Client: A tryptophan in one of the target's loops has several nanobody side chains gathered around it. The target is a DUF6193 family natural product biosynthesis protein from Streptomycetaceae.

Target sequence: MSDPLSQAWDFQLRAAADQDEYCRVPGRSWIPPILEDLVLAARNTPLSRYYPFTSHASLRFSTGPRWWLGDGEVLAHAIALVPEGHYLVHTQASPDRPPTVELETASAEEALARLAELASSSS

Starting nanobody: DVQLVESGGGSVQAGGSLRLSCAASGKTDNIDIMGWFRQAPGKEREGVAAGYRAIRYLYYADSVKGRFTVSLDNAENTVYLQMNSLKPEDTALYYCAAAVEDTSNPTASTYEIYWGQGTQVTVSS

A model of the two together, with the target as the first chain:
Amino acid sequence: MSDPLSQAWDFQLRAAADQDEYCRVPGRSWIPPILEDLVLAARNTPLSRYYPFTSHASLRFSTGPRWWLGDGEVLAHAIALVPEGHYLVHTQASPDRPPTVELETASAEEALARLAELASSSS
Amino acid sequence: DVQLVESGGGSVQAGGSLRLSCAASGKTDNIDIMGWFRQAPGKEREGVAAGYRAIRYLYYADSVKGRFTVSLDNAENTVYLQMNSLKPEDTALYYCAAAVEDTSNPTASTYEIYWGQGTQVTVSS
């Protein structure tokens, strides 16, 4: 059996692959897709130590498998692909504050490198 | 469920301005995106502008950049569309839309899209 971390990444890859079916519904084009290629690329960075999930139009990460039960903490940093086709790396340090944009770029590789850097300095 | 009520449509001459409003009511806690689509007769519905709460991002279709401004009032769950320098090509039925996150699965959220009934904008030459 694969470990819980591998299972979380495998699940997100499968979820990203299935998301294309939803993109054809009117209004779904606004919702930032979590592309399979993005998840694959993220898994090849130091982000691979975290548990990936999707929430609030972004690919997000947690230090534990069940953060909603208090097992782990959600990282403040996340990545979204906006409708114009570029990536936003963003941070929300607390729920009381608006998020800030750390980087906006067309390059998934550049965005993920920035996100991994932010994640390592926060841990 | 979420209900969306648009207002502010009407008729205006080319070069004029209109301001659309859309207020959300009901289960509004998980609205992540609010914005505007439009549909002209015989055309497909197209996205016009949207505001993103979770990533502080504003989207505009190329055809309206520089002329339209979308804004969100998060406290009132209301989205606005300020439409300036209107052209006859902007004539359409304008729909408010809201994307509401369903967090039943905390590891993989999904969205449901709610639509208003639309408000007509007519721009005469």

How do they meet?

Consultant: Every structure and outcome here is computed, not measured. That tryptophan, target Trp30, touches binder Ile33, Phe37, Ala50, Tyr59 and Ala97, numbering sequentially along each chain. The binder's CDR2 loop extends to target Pro83 and Pro99, while CDR3 runs beside target Thr54. Each variant edits the best binder so far, the parent sequence, and is compared with it.

Client: What does phenylalanine in place of both Tyr52 and Tyr111 do?

Consultant: The pair is predicted to be neutral, so the parent sequence stays. Removing the hydroxyls removes hydrogen bonds to the backbone of target Trp30 and Ala57, but both rings still touch the target. Those bonds seem dispensable.

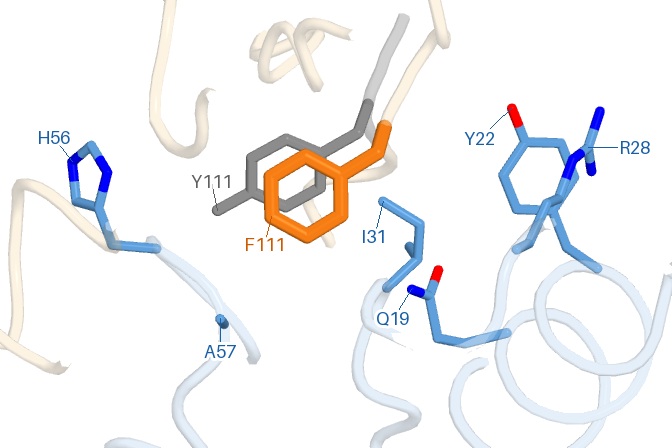
Phenylalanine (orange) in place of binder Tyr111 (gray), with target residues including Ile31 and Ala57 in blue. Only one of the repeated predictions is pictured each time, with dashes for its possible hydrogen bonds; some don't hold up in repeat predictions, and the text doesn't count them.

Client: And isoleucine in place of Tyr59?

Consultant: That variant ranks worse. Isoleucine still meets target Trp30 and Pro83 but no longer reaches Glu84. A new salt bridge from binder Lys65 to that glutamate apparently cannot compensate.

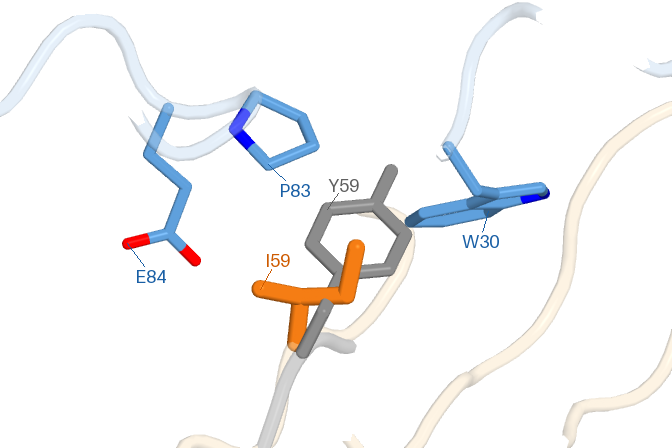
Isoleucine in place of binder Tyr59, near target Trp30, Pro83 and Glu84.

Client: What about histidine in place of Tyr59?

Consultant: Computed binding holds level, and the edit is not kept. Histidine gives up target Trp30 but stays against Pro83 and Glu84, hydrogen bonding to the latter. Reaching the glutamate may matter more here than touching the tryptophan.

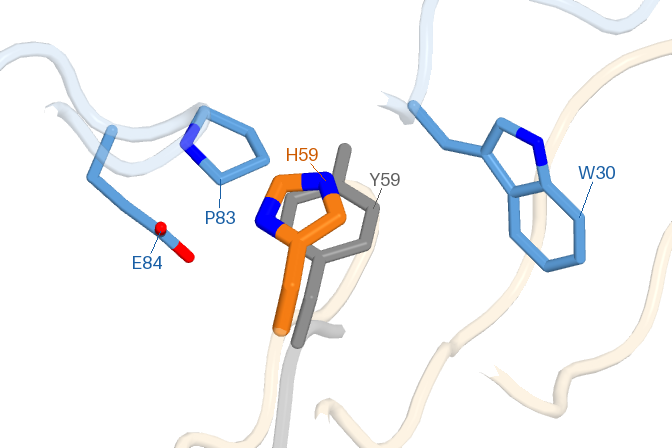
Histidine in place of binder Tyr59, near target Trp30, Pro83 and Glu84.

Client: How does tryptophan in place of Arg56 fare?

Consultant: It ranks better and joins the parent sequence. Arginine touches target Pro98 and Pro99; tryptophan also covers Asp96 and Arg97 and hydrogen bonds to the Pro95 backbone. A broad ring with an NH donor plausibly suits this proline-rich loop.

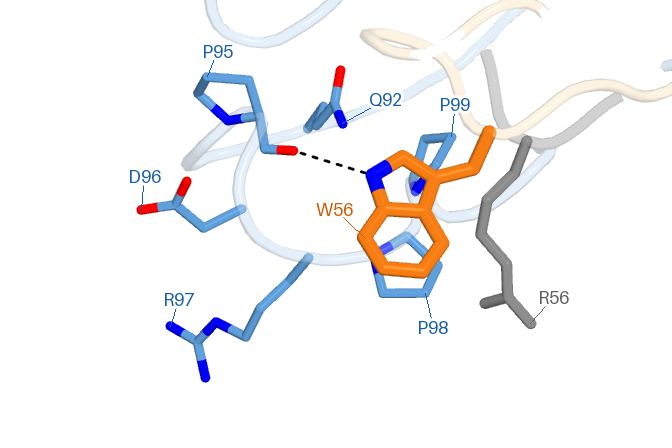
Tryptophan in place of binder Arg56, beside target Pro95 through Pro99.

Client: And phenylalanine in place of Tyr52 on its own?

Consultant: It is predicted to be neutral, so tyrosine stays. The hydrogen bond to the target's Trp30 backbone goes, while the ring keeps Pro32 and Pro83 and adds Ala57. Again the hydroxyl looks optional.

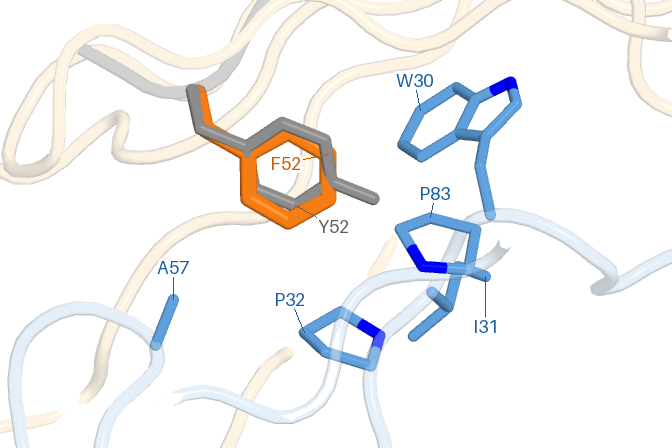
Phenylalanine in place of binder Tyr52, among target Trp30, Pro32, Ala57 and Pro83.

Client: What about valine in place of Trp56, with arginine in place of Tyr57?

Consultant: Computed binding goes down. Valine reaches only Pro99 of the target's proline-rich loop. Arginine forms salt bridges with target Glu84 and Glu104 but abandons Val82 and Leu88. Lost nonpolar contact probably outweighs the charge pairing, though either edit could be responsible.

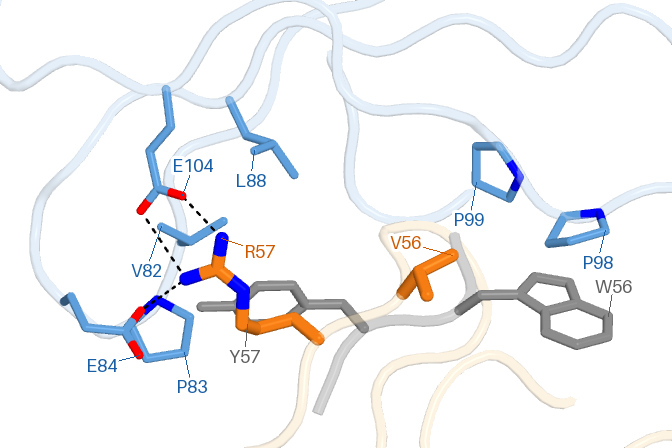
Valine and arginine in place of binder Trp56 and Tyr57, near target Glu84, Pro99 and Glu104.

Client: And leucine in place of Ile33, with tyrosine in place of Thr107?

Consultant: Together they rank worse. Leucine keeps target Trp30 but loses Pro32. Tyrosine retains target Trp68 and adds Phe11, Trp67 and hydrogen bonds to Gln12, Thr54 and Pro65. These mostly richer contacts do not explain the decline.

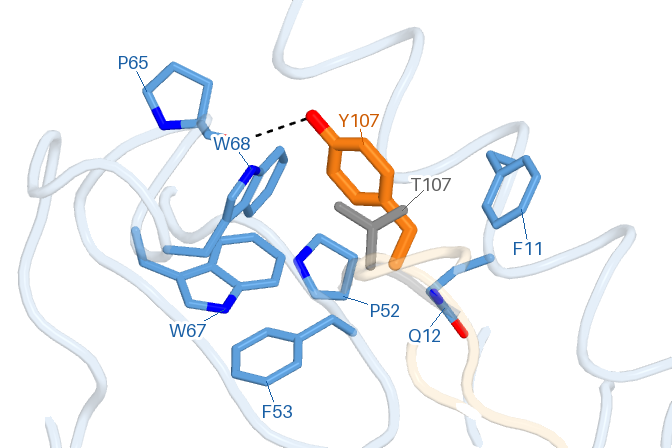
Tyrosine in place of binder Thr107, near target Phe11, Trp67 and Trp68.

Client: What happens with serine in place of Val100?

Consultant: The edit is predicted to be beneficial and is carried forward. Neither residue makes lasting contact with the target. Other contacts shift, with binder Asp32 gaining a hydrogen bond to target His56, so an indirect effect on loop shape is possible, but the cause is unclear.

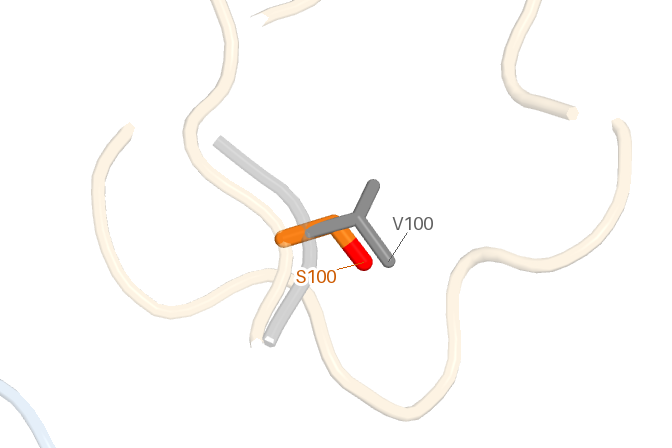
Serine in place of binder Val100, with no target residue close enough to draw.

Client: How about tryptophan in place of Tyr111?

Consultant: It ranks worse. Tryptophan keeps target Ile31, and its backbone bonds to target Tyr22, but tyrosine's contact and hydrogen bond with Ala57 disappear. The larger ring may fit this spot poorly.

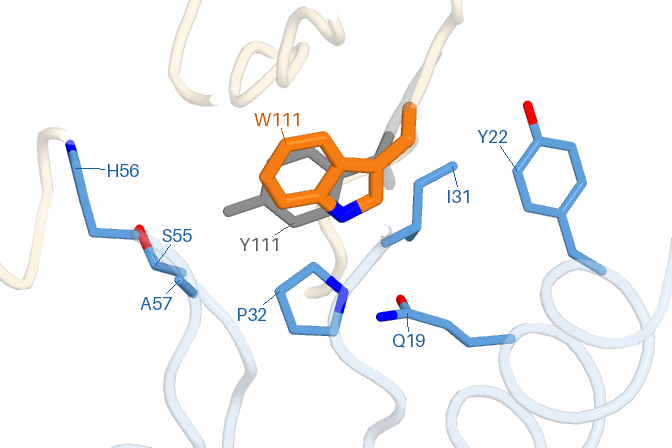
Tryptophan in place of binder Tyr111, near target Tyr22, Ile31 and Ala57.

Client: And aspartate in place of Tyr57?

Consultant: Computed binding goes down sharply. In this parent sequence, tyrosine rests on target Val82 and Leu88 and hydrogen bonds to Glu104; aspartate only grazes Val82. A short, negative side chain probably suits neither the hydrophobic patch nor the glutamates bordering it.

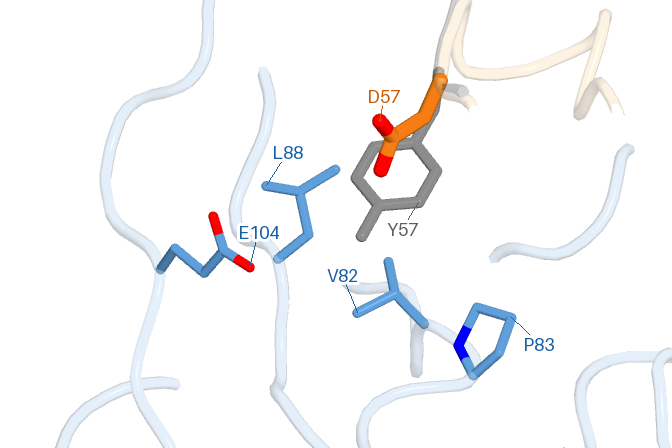
Aspartate in place of binder Tyr57, near target Val82, Leu88 and Glu104.

Client: What of phenylalanine in place of Tyr59, with glutamine in place of Ser109?

Consultant: That variant ranks far worse. Phenylalanine loses target Trp30. Serine bonds to target Thr54, whereas glutamine also stretches to Ser55, His56 and Ala57. The binder's framework meanwhile loses target Pro26, Gly27 and Ser29. The longer side chain may disturb the fit, but the edits cannot be separated.

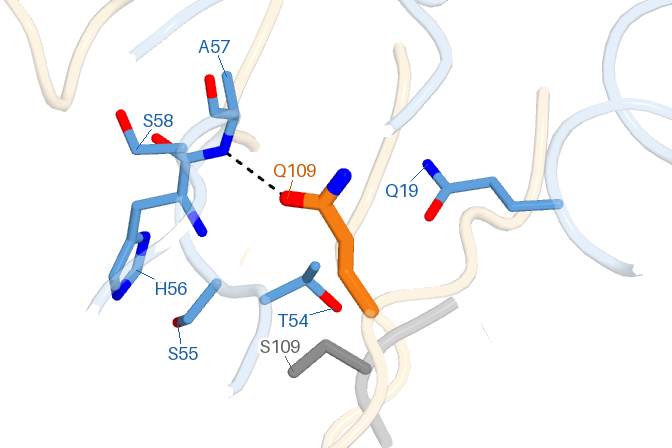
Glutamine in place of binder Ser109, beside target Thr54 through Ser58.

Client: And histidine in place of Tyr52?

Consultant: It is predicted to be strongly deleterious. Histidine bonds to the target's His56 backbone but gives up tyrosine's contacts with Ala57, Leu81, Val82 and Pro83. This largely nonpolar surface seems to prefer a more hydrophobic ring.

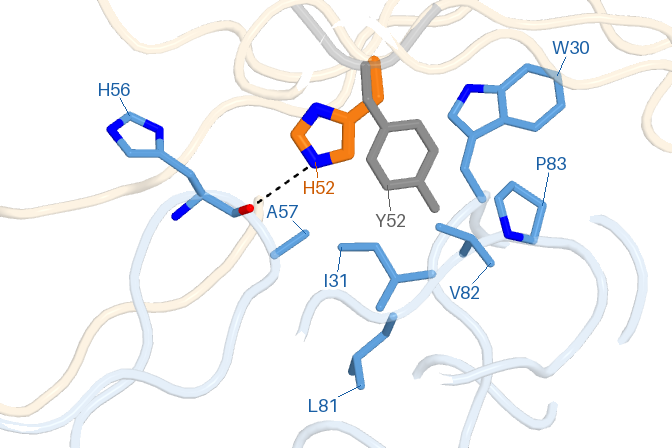
Histidine in place of binder Tyr52, near target His56, Ala57 and Pro83.

Client: What does leucine in place of Tyr57 do?

Consultant: Computed binding goes down. Leucine keeps target Leu88 but loses Val82 and the hydrogen bond to Glu104. Hydrophobicity alone appears insufficient without tyrosine's reach and polar tip.

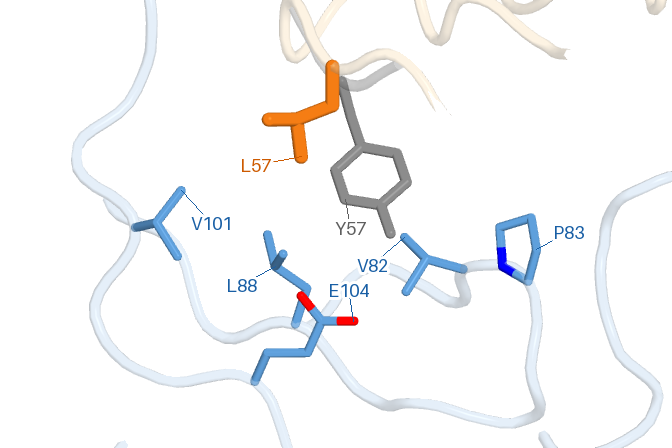
Leucine in place of binder Tyr57, near target Val82, Leu88 and Glu104.

Client: And arginine in place of Ile55, with alanine in place of Ser109?

Consultant: The pair ranks far worse. Isoleucine's contact with target His90 and serine's hydrogen bonds to target Thr54 vanish, and neither replacement settles against the target. Binder Trp56 also changes partners, suggesting a shifted pose. Either edit could be the cause.

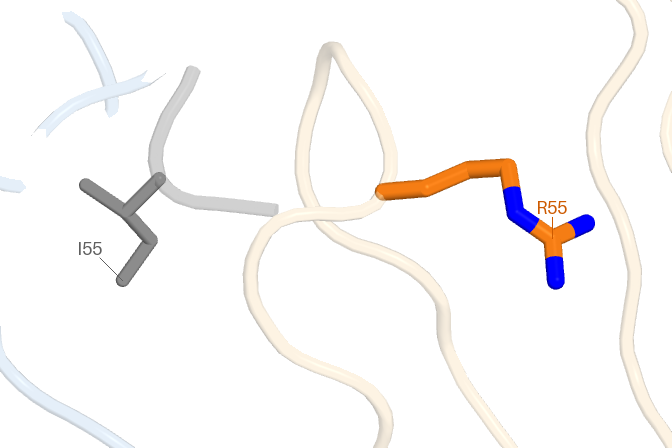
Arginine in place of binder Ile55, with the old binder overlaid on the new pose and no target residue close enough to draw.

Client: How about threonine in place of Tyr52?

Consultant: A large drop in computed binding follows. Threonine holds none of the ring's contacts around target Ala57 and Pro83, and binder Ser109 loses its bonds to target Thr54. Removing the ring may leave a gap that unsettles the wider interface.

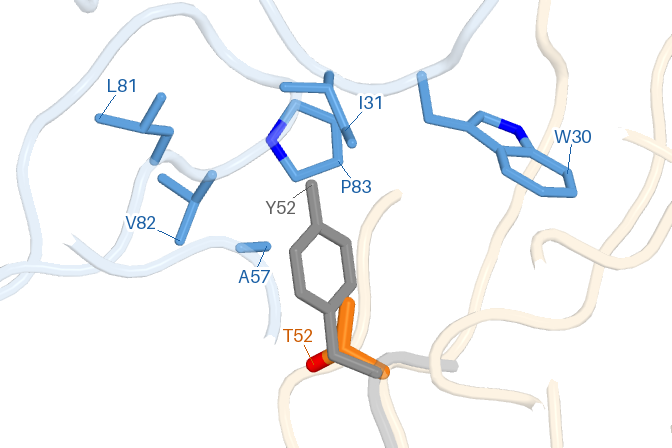
Threonine in place of binder Tyr52, near target Ala57, Val82 and Pro83.

Client: What about phenylalanine in place of both Tyr52 and Ile113?

Consultant: Computed binding goes up, and both edits enter the parent sequence. Binder Phe52 keeps target Ala57 and Pro83, trading Leu81 and Val82 for Ile31. Binder position 113 switches from target Tyr22 to Ser29 and Trp30, adding an aromatic partner for the tryptophan. Phe52 alone is neutral in an earlier parent sequence, which points toward Phe113, although no variant isolates it.

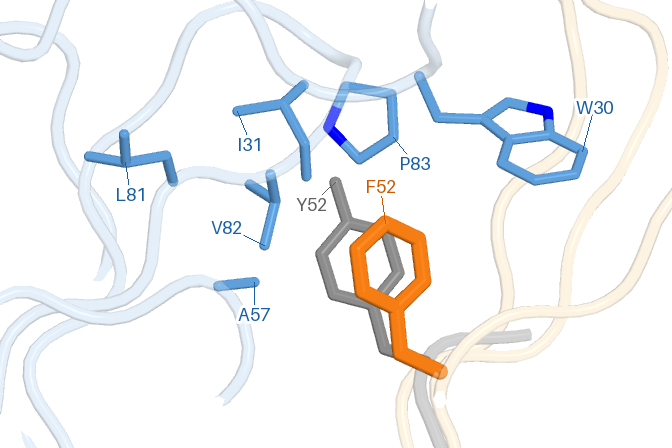
Phenylalanine in place of binder Tyr52, near target Ile31, Ala57 and Pro83.

Client: And leucine in place of Ile33, with asparagine in place of Tyr111?

Consultant: This combination is predicted to be strongly deleterious. Leucine keeps target Trp30 and adds Ile31. Asparagine leaves target Ile31, His56 and Ala57 for Gln19 and Tyr22. Losing the ring is a plausible cause, but leucine also appears in another lower-ranking variant and may contribute.

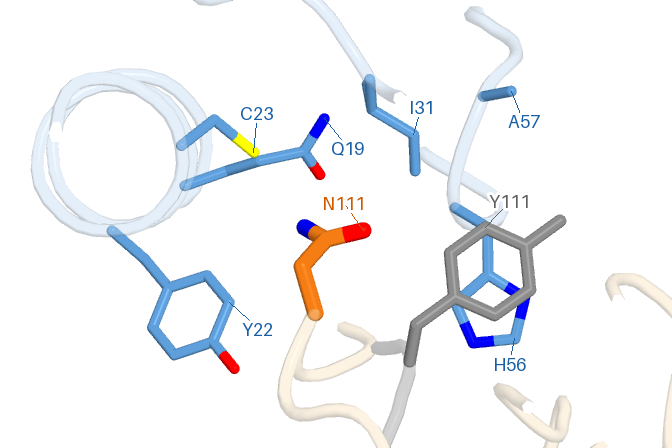
Asparagine in place of binder Tyr111, near target Gln19, Tyr22 and Ile31.

Client: What does tryptophan in place of Ala50 do?

Consultant: It ranks far worse. Alanine touches only target Trp30, and the new ring adds Val82 and Pro83, but the binder's framework loses target Pro26, Gly27 and Ser29. The bulk probably wedges the surfaces apart.

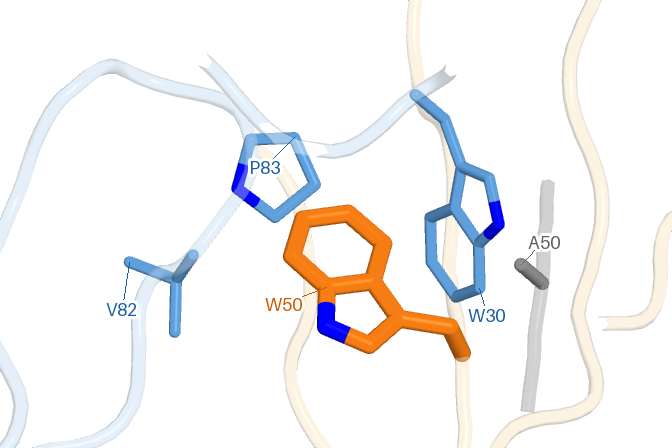
Tryptophan in place of binder Ala50, near target Trp30, Val82 and Pro83.

Client: Which design is best overall?

Consultant: The one carrying Phe52, Trp56, Ser100 and Phe113. It ranks far better than the start, and its interface is predicted with confidence.

Its sequence: DVQLVESGGGSVQAGGSLRLSCAASGKTDNIDIMGWFRQAPGKEREGVAAGFRAIWYLYYADSVKGRFTVSLDNAENTVYLQMNSLKPEDTALYYCAAASEDTSNPTASTYEFYWGQGTQVTVSS

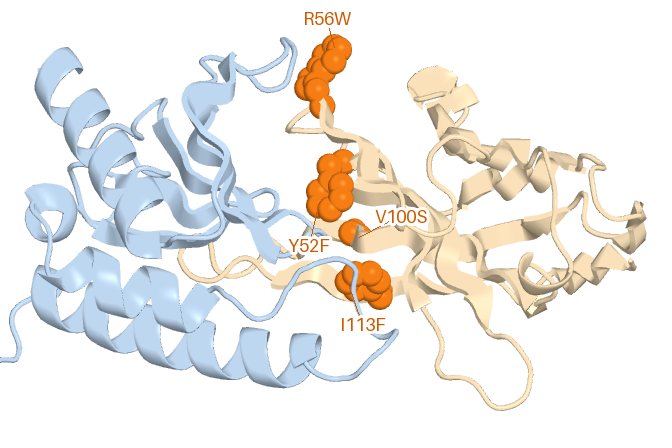
The whole final complex, with the target pale blue, the binder pale orange and side chains that differ from the start as orange spheres.

Client: So what does this target want from a binder?

Consultant: The predictions favor aromatic rings matched to each patch. Binder position 56 does best with tryptophan along the target's proline-rich loop. Position 57 favors tyrosine, which covers target Val82 and Leu88 while reaching a glutamate. Binder positions 52 and 111 accept phenylalanine or tyrosine, and 59 accepts tyrosine or histidine.

Around target Trp30, they favor a small binder residue at 50 and probably phenylalanine at 113. Serine is preferred to valine at 100, for unclear reasons. Binder Ile33, Ile55, Thr107 and Ser109 look worth keeping, though that evidence comes only from paired edits.

They disfavor small or more polar replacements at 52, aspartate or leucine at 57, and tryptophan at 50 or 111. Extra contacts at an edited position are no guarantee of better predicted binding, especially when the framework loses touch with the target loop leading into Trp30.